Student: An arginine stands out at this site, sitting where a loop gives way to a glutamate-rich helix. It belongs to the target, a Chloroflexota protein containing the beta domain of large ribosomal subunit protein bL25.

Target sequence: MSMRERLNVKVPLRFVGEAPGVKVEGGVLLHLLDALEIECEAGDIPEYIEVDVSPLTEIDALLHAEDVPLPEKFTLITDPKEGVAKVAATRAEIAEEAEEAAAAAPEEQATQGTQETAGE

Starting minibinder: RSRRERRRERQERFLERLERRRAAAETEAERLALEGMHLLASGDDQERGWRNLREYARRAAEVSPERRAEVLDLGGEFFSDEAVAIFLRQIQ

Folding the sequences together gives this model.
């Protein structure tokens, strides 16, 4: 195979940096993809692609494939809108938030259950 | 903040449970999964954490269905449904 022949290859991702959504907000970094598909010349196939997660500052922040910087010699084949990394809330945080909401709700609903009965 | 303190306490309890389960693990595949979850939950080496979980998925046949279910149930106590779903796709 010629070293100049272009191929579609899946290249592993290496996530680097620290996401404030993890460190400050207590989320968990999710690797939605472990590789990107790119087109490149056979002689240019990279060992990995670095993905900096530092832009992920909040819970639910999402990094798309198109946001990963690639040299001009590579063409992104993966859907550009495909998610690559995301910060998610923990189950405990979701449950605590739901519990707090439930504790507040009973006080607001005290009058909704009133049913008029003339019995008696 | 009081919420931040509760979050830290829950994280610490989960990490301690992972350490106990890792000590009782019967296979290297189980140890990989438990170490991976430990890294993700602690916020440390996220890259190695996910790498460990992917390796576990590749070796899941070495682990009985019952033990695999226990690993998933444990992860589900801390990680969101979305996180668990991503992990399940790696196994299948």
């Amino acid at each position: 195979m010629s070293m100049r022949e272009r191929l579609n290859v899946k290249v592993p991702l290496r996530f680097v940096g620290e996401a404030p959504g993890v460190k400050v907000e207590g989320g968990v970094l999710l690797h939605l993809l472990d590789a990107l598909e790119i087109e490149c010349e056979a002689g240019d196939i990279p060992e990995y692609i670095e993905v900096d997660v530092s832009p992920l500052t909040e819970i639910d922040a999402l990094l798309h494939a198109e946001d990963v910087p690639l040299p001009e010699k590579f063409t992104l084949i993966t859907d550009p809108k495909e998610g690559v990394a995301k910060v998610a809330a923990t189950r405990a945080e979701i449950a605590e938030e739901a519990e707090e909401a439930a504790a507040a709700a009973p006080e607001e609903q005290a009058t909704q259950g009133t049913q008029e009965t003339a019995g008696e | 903040r009081s919420r931040r303190e509760r979050r830290r306490e829950r994280q610490e309890r989960f990490l301690e449970r992972l350490e106990r389960r890792r000590a009782a693990a019967e296979t290297e595949a189980e140890r990989l999964a438990l170490e991976g979850m430990h890294l993700l939950a602690s916020g440390d080496d996220q890259e190695r954490g996910w790498r460990n979980l992917r390796e576990y998925a590749r070796r899941a046949a070495e682990v009985s269905p019952e033990r695999r279910a226990e690993v998933l149930d444990l992860g589900g106590e801390f990680f969101s449904d979305e996180a668990v779903a991503i992990f399940l796709r790696q196994i299948q």

Tutor: That is the target's Arg91. Every structure and binding effect we discuss is computed, not measured. Mutations are always in the binder, and each candidate is built on and compared with the best design so far, the reference.

Student: What is the predicted verdict on R7L/E77K: tighter, looser or the same?

Tutor: Much looser, with no reliable pose. Binder Arg7, in helix 1, lay against target Gly26 and paired with Glu93, a salt bridge leucine cannot make. Binder Glu77 only grazed target Arg91, which lysine might repel. Either mutation could be responsible.

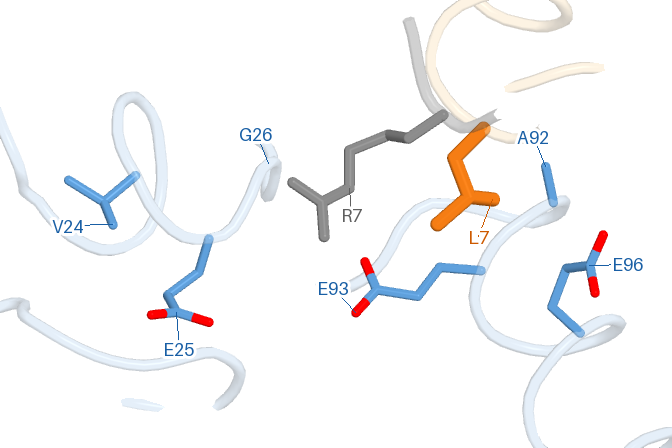
R7L near target Gly26 and Glu93, with the old side chain gray, the new one orange and target residues blue. Here and below, any dashes link polar atoms that lie close in one sampled model; a bond that most other predictions lack is treated as absent in the text.

Student: Is Q46F/E47L predicted to strengthen the binder's hold?

Tutor: No, it weakens greatly, and the pose becomes uncertain. These helix 3 residues hydrogen-bonded to the target backbone, Gln46 at Leu29 and Glu47 at Phe15. Neither hydrophobic replacement can do that, though their effects can't be separated.

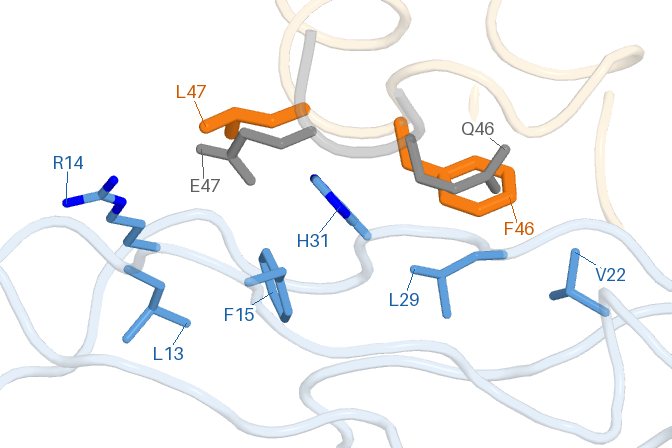
Q46F/E47L near target Phe15 and Leu29.

Student: What's the computed verdict on I86V?

Tutor: Favorable, so it becomes the reference. In helix 5, isoleucine touched target Leu30 and Leu32. The smaller valine keeps only Leu32, and binder Gln46 loses its hydrogen bond, so the contacts don't explain the gain.

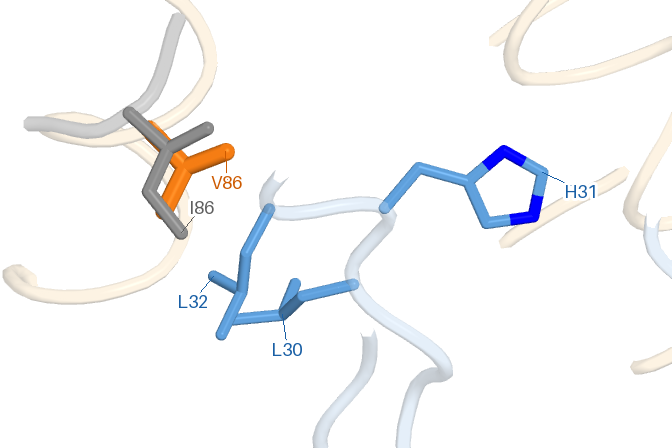
I86V beside target Leu30, His31 and Leu32.

Student: Should R4E/S80D make a better or worse binder?

Tutor: A far worse one, with no dependable pose predicted. Binder Arg4 donated a hydrogen bond to target Val24's backbone, which glutamate cannot do. Ser80, in a binder loop, skimmed target Ala88 through Arg91 and Ile94, where a charge may be awkward. Neither is tested alone.

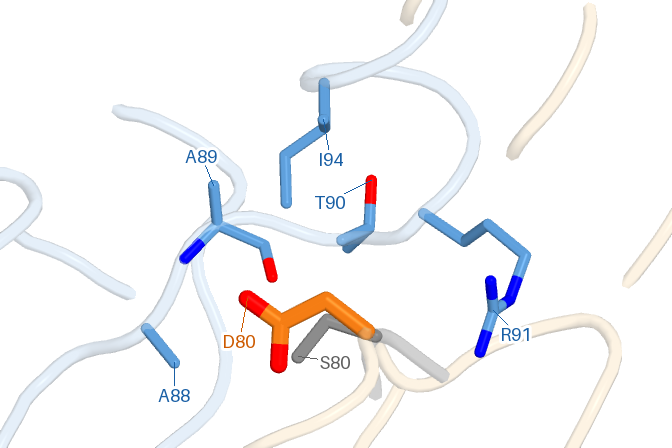
S80D near target Ala88 through Arg91 and Ile94.

Student: Is E82D predicted to bind worse than the reference?

Tutor: Yes, worse. Glu82, in helix 5, rests on target Leu30 and Lys86 and forms a salt bridge with the lysine. Aspartate keeps the charge but is a carbon shorter and hardly reaches either, suggesting that length matters.

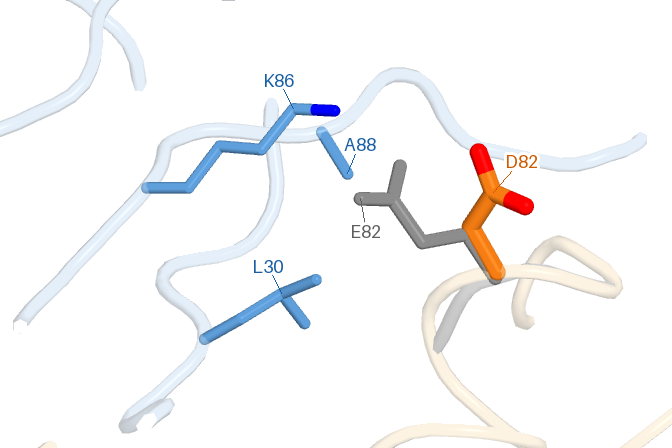
E82D beside target Leu30 and Lys86.

Student: Might L40I/E82K be expected to bind more poorly?

Tutor: Yes, far more poorly, without a trustworthy pose. Binder Leu40, in helix 2, only brushed target Val28 and Leu29. Lysine at 82 would face target Lys86, so repulsion is plausible, but L40I may contribute.

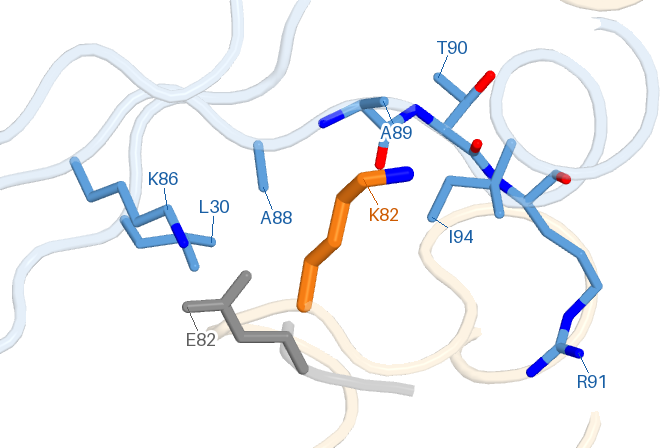
E82K laid onto the earlier design's pose, near target Leu30 and Lys86.

Student: Does A83F come out tighter, looser or the same?

Tutor: Tighter in the prediction, and it is carried forward. Alanine in helix 5 touched only target Leu30, while phenylalanine spans Val28 and Leu30. Covering more of this hydrophobic strand probably outweighs binder Val86 losing its packing against target Leu32.

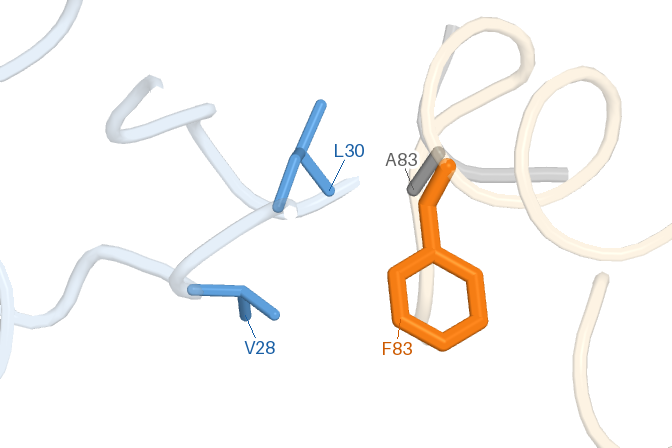
A83F beside target Val28 and Leu30.

Student: Should G76W strengthen binding?

Tutor: No, weaker binding is expected. Position 76, in helix 4, keeps its backbone hydrogen bond to target Arg91, and tryptophan adds packing there. However, a salt bridge between binder Asp44 and target Lys23 disappears. Perhaps the bulk shifts the binder, or the backbone prefers glycine.

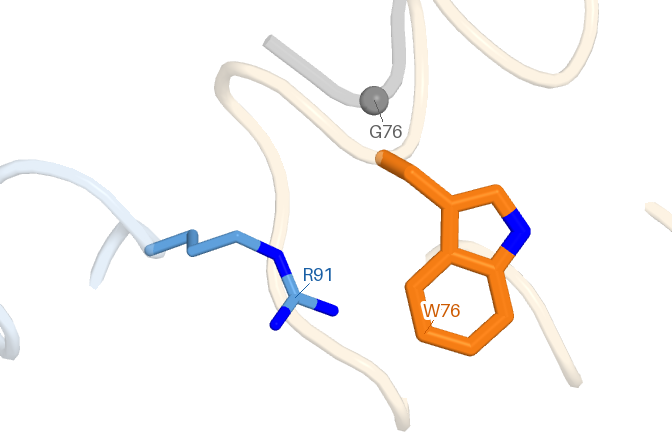
G76W beside target Arg91.

Student: What's the modelled verdict on A61G/G76W?

Tutor: Strongly unfavorable. Tryptophan makes the same contacts with target Arg91, and position 61, in helix 3, has no lasting target contact either way. Glycine seems to deepen the loss here, for reasons the contacts don't reveal.

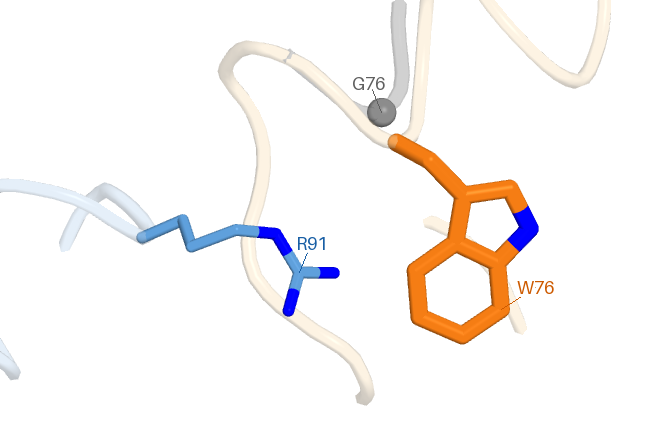
G76W in the double mutant, beside target Arg91.

Student: Would D81N give a better or worse binder?

Tutor: A worse one, by prediction. Asp81, in helix 5, forms a salt bridge with target Arg91, whereas neutral asparagine manages only a hydrogen bond. The binder's Asp44 bridge also goes. The arginine appears to prefer a charged partner.

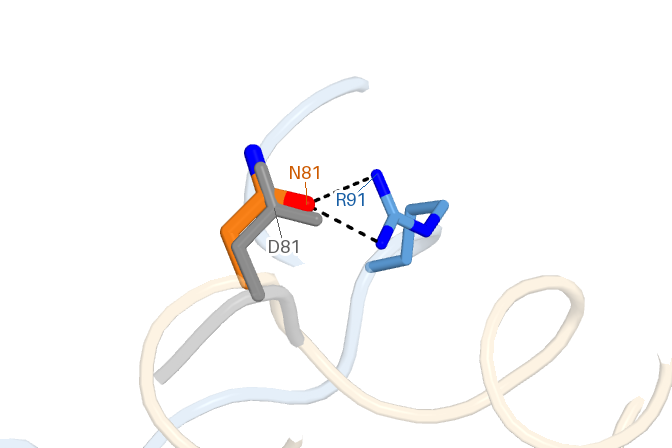
D81N beside target Arg91.

Student: Is E47Y expected to fall below the reference?

Tutor: Yes, it binds worse in the model. Tyrosine lies against target Arg14 but gives up glutamate's hydrogen bond to the Phe15 backbone. The new packing apparently doesn't make up for that polar contact.

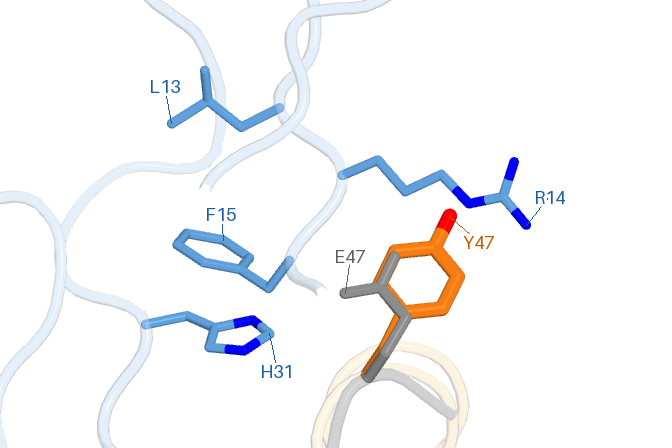
E47Y near target Arg14 and Phe15.

Student: Might A61G/G75A bind more poorly?

Tutor: No, it should bind better, and it becomes the reference. Neither position contacts the target steadily, before or after, and binder Asp44 and Glu47 lose their polar links, so the interface offers no explanation. Alanine at 75 might stabilize helix 4, but that mutation is never isolated.

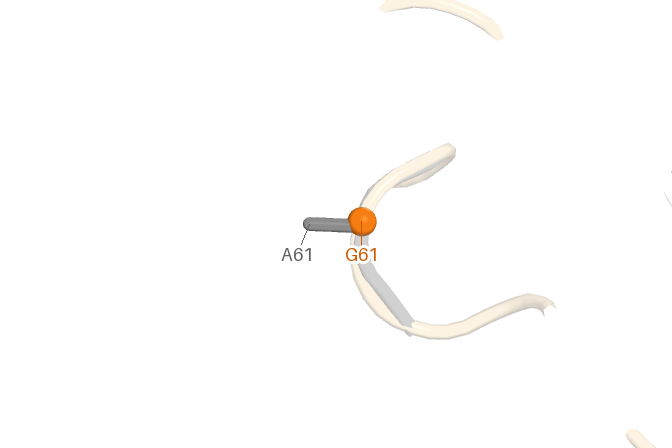
A61G, with no target residue close enough to be drawn.

Student: On this reference, is E82D tighter, looser or the same?

Tutor: Looser, the prediction says. This time aspartate keeps the salt bridge to target Lys86, but it still loses the packing on Leu30 and Lys86. Both attempts suggest that glutamate's extra carbon matters beyond its charge.

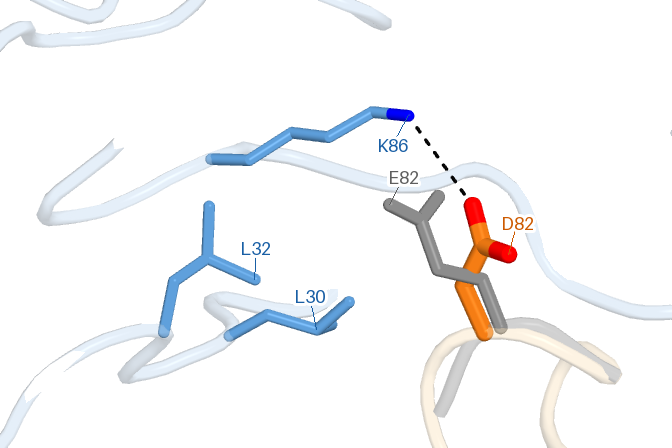
E82D near target Leu30, Leu32 and Lys86.

Student: Is F78R expected to strengthen the grip?

Tutor: No, it weakens sharply. Position 78, in helix 4, keeps its backbone-to-backbone hydrogen bond with target Arg91, but the ring's packing on Thr90 is gone, as is binder Arg3's bridge to target Glu96. A flexible, charged chain probably replaces that flat surface poorly.

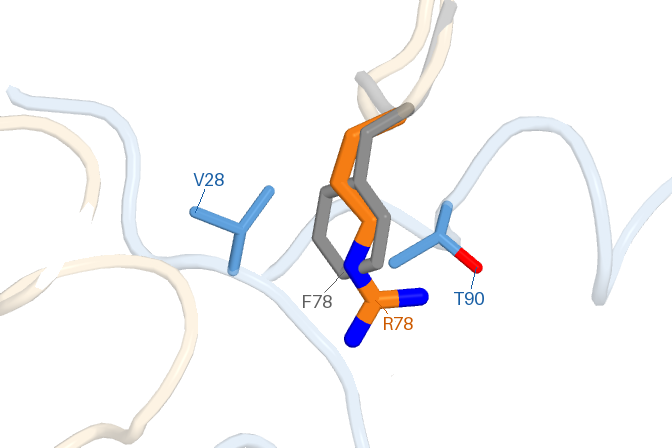
F78R near target Val28 and Thr90.

Student: What's the predicted verdict on R10L?

Tutor: Unfavorable. Arg10, in helix 1, lies on target Ala92 and bridges to Glu93 and Glu96. Leucine forms neither bridge and scarcely meets Ala92, while binder Gln46 slips off target Val22. This acidic helix seems to want a long, positive partner.

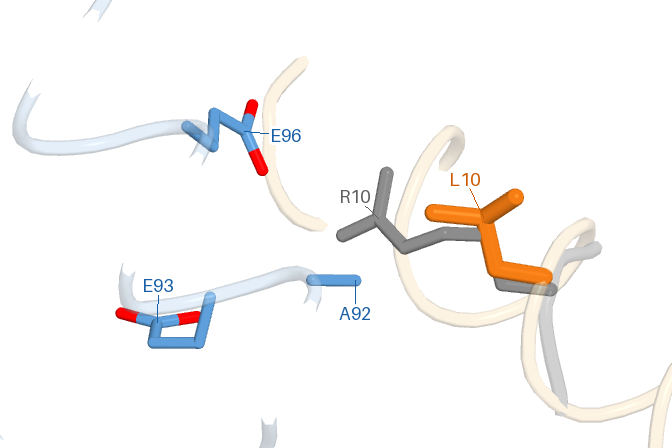
R10L near target Ala92, Glu93 and Glu96.

Student: Should R3A/R10N be a better or worse binder?

Tutor: Worse, as computed. Binder Arg3 bridged to target Glu93, Glu96 and Glu100, while alanine just grazes Glu96. Asparagine loses Arg10's bridges and only brushes target Ala92, and binder Arg7 leaves target Gly26. Lost charge pairing is the likely cause, though Arg3's share is unknown.

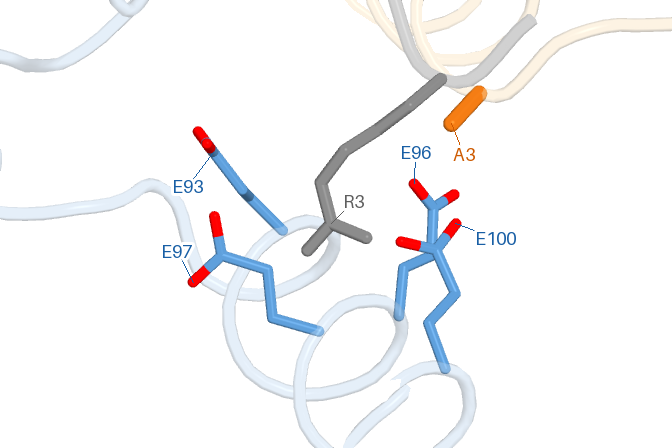
R3A near target Glu93, Glu96, Glu97 and Glu100.

Student: Is G76E/V86W predicted to be worse than the reference?

Tutor: Yes, far worse, and no convincing pose emerges. Binder Gly76 bonded to target Arg91 through its backbone, and Val86 lightly touched target His31 and Leu32. Both replacements add bulk and could crowd the interface, but the blame can't be divided.

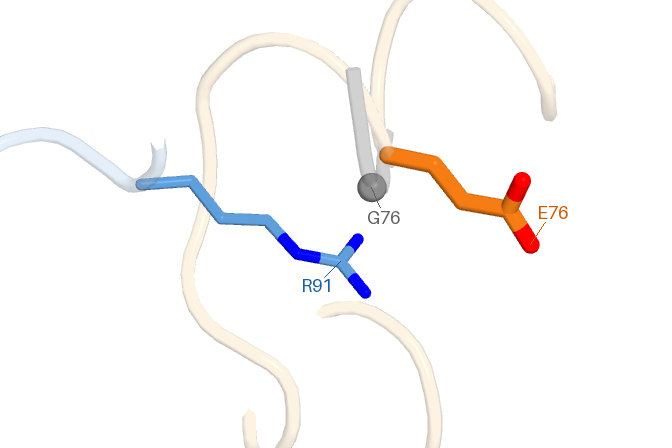
G76E beside target Arg91.

Student: Might E82R/F83Y be expected to bind more poorly?

Tutor: Yes, much more poorly, with the pose unresolved. Arginine would put a positive charge where Glu82 paired with target Lys86. Tyrosine would bring a hydroxyl toward the hydrophobic target Val28 and Leu30, which Phe83 covered. Either could hurt.

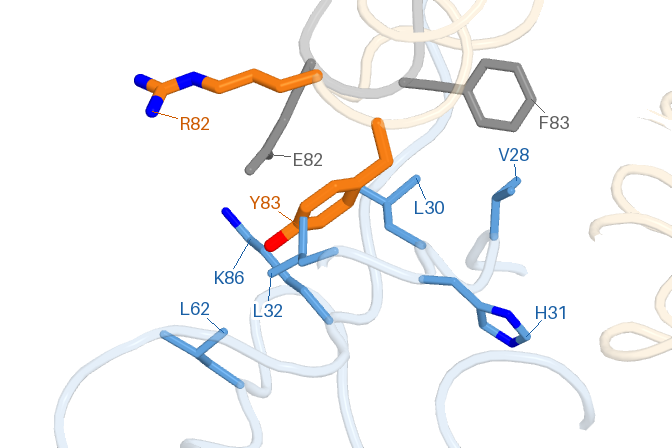
E82R/F83Y laid onto the earlier design's pose, near target Val28, Leu30 and Lys86.

Student: Which design is best overall?

Tutor: The one carrying A61G/G75A/A83F/I86V. It is predicted to bind far better than the start, with a confidently modelled interface.

Final sequence: RSRRERRRERQERFLERLERRRAAAETEAERLALEGMHLLASGDDQERGWRNLREYARRAGEVSPERRAEVLDLAGEFFSDEFVAVFLRQIQ

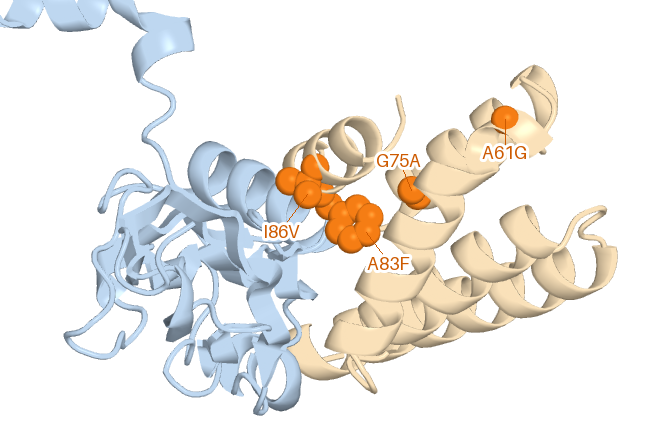
The final complex, with the target pale blue, the binder pale orange and side chains that differ from the start as orange spheres.

Student: So what does this target want from a binder?

Tutor: The predictions favor meeting target Arg91 with an acid at binder position 81 and backbone hydrogen bonds from 76, 78 and 79, keeping glycine at 76 and phenylalanine at 78 against target Thr90. They favor arginines on helix 1, most clearly at 10, facing the target's glutamate-rich helix.

Along the target's strand from Val28 to His31, the best model places binder Trp50, Phe79 and Phe83, though only Phe83's contribution is tested. Position 82 prefers glutamate, long enough to pack on target Leu30 while pairing with Lys86. Valine is favored over isoleucine at 86, and glutamate over tyrosine at 47.

The predictions argue against bulk at 76, neutralizing 10 or 81, shortening 82 and putting arginine at 78. Positive charge at 82 also looks risky, although it appears only in double mutants.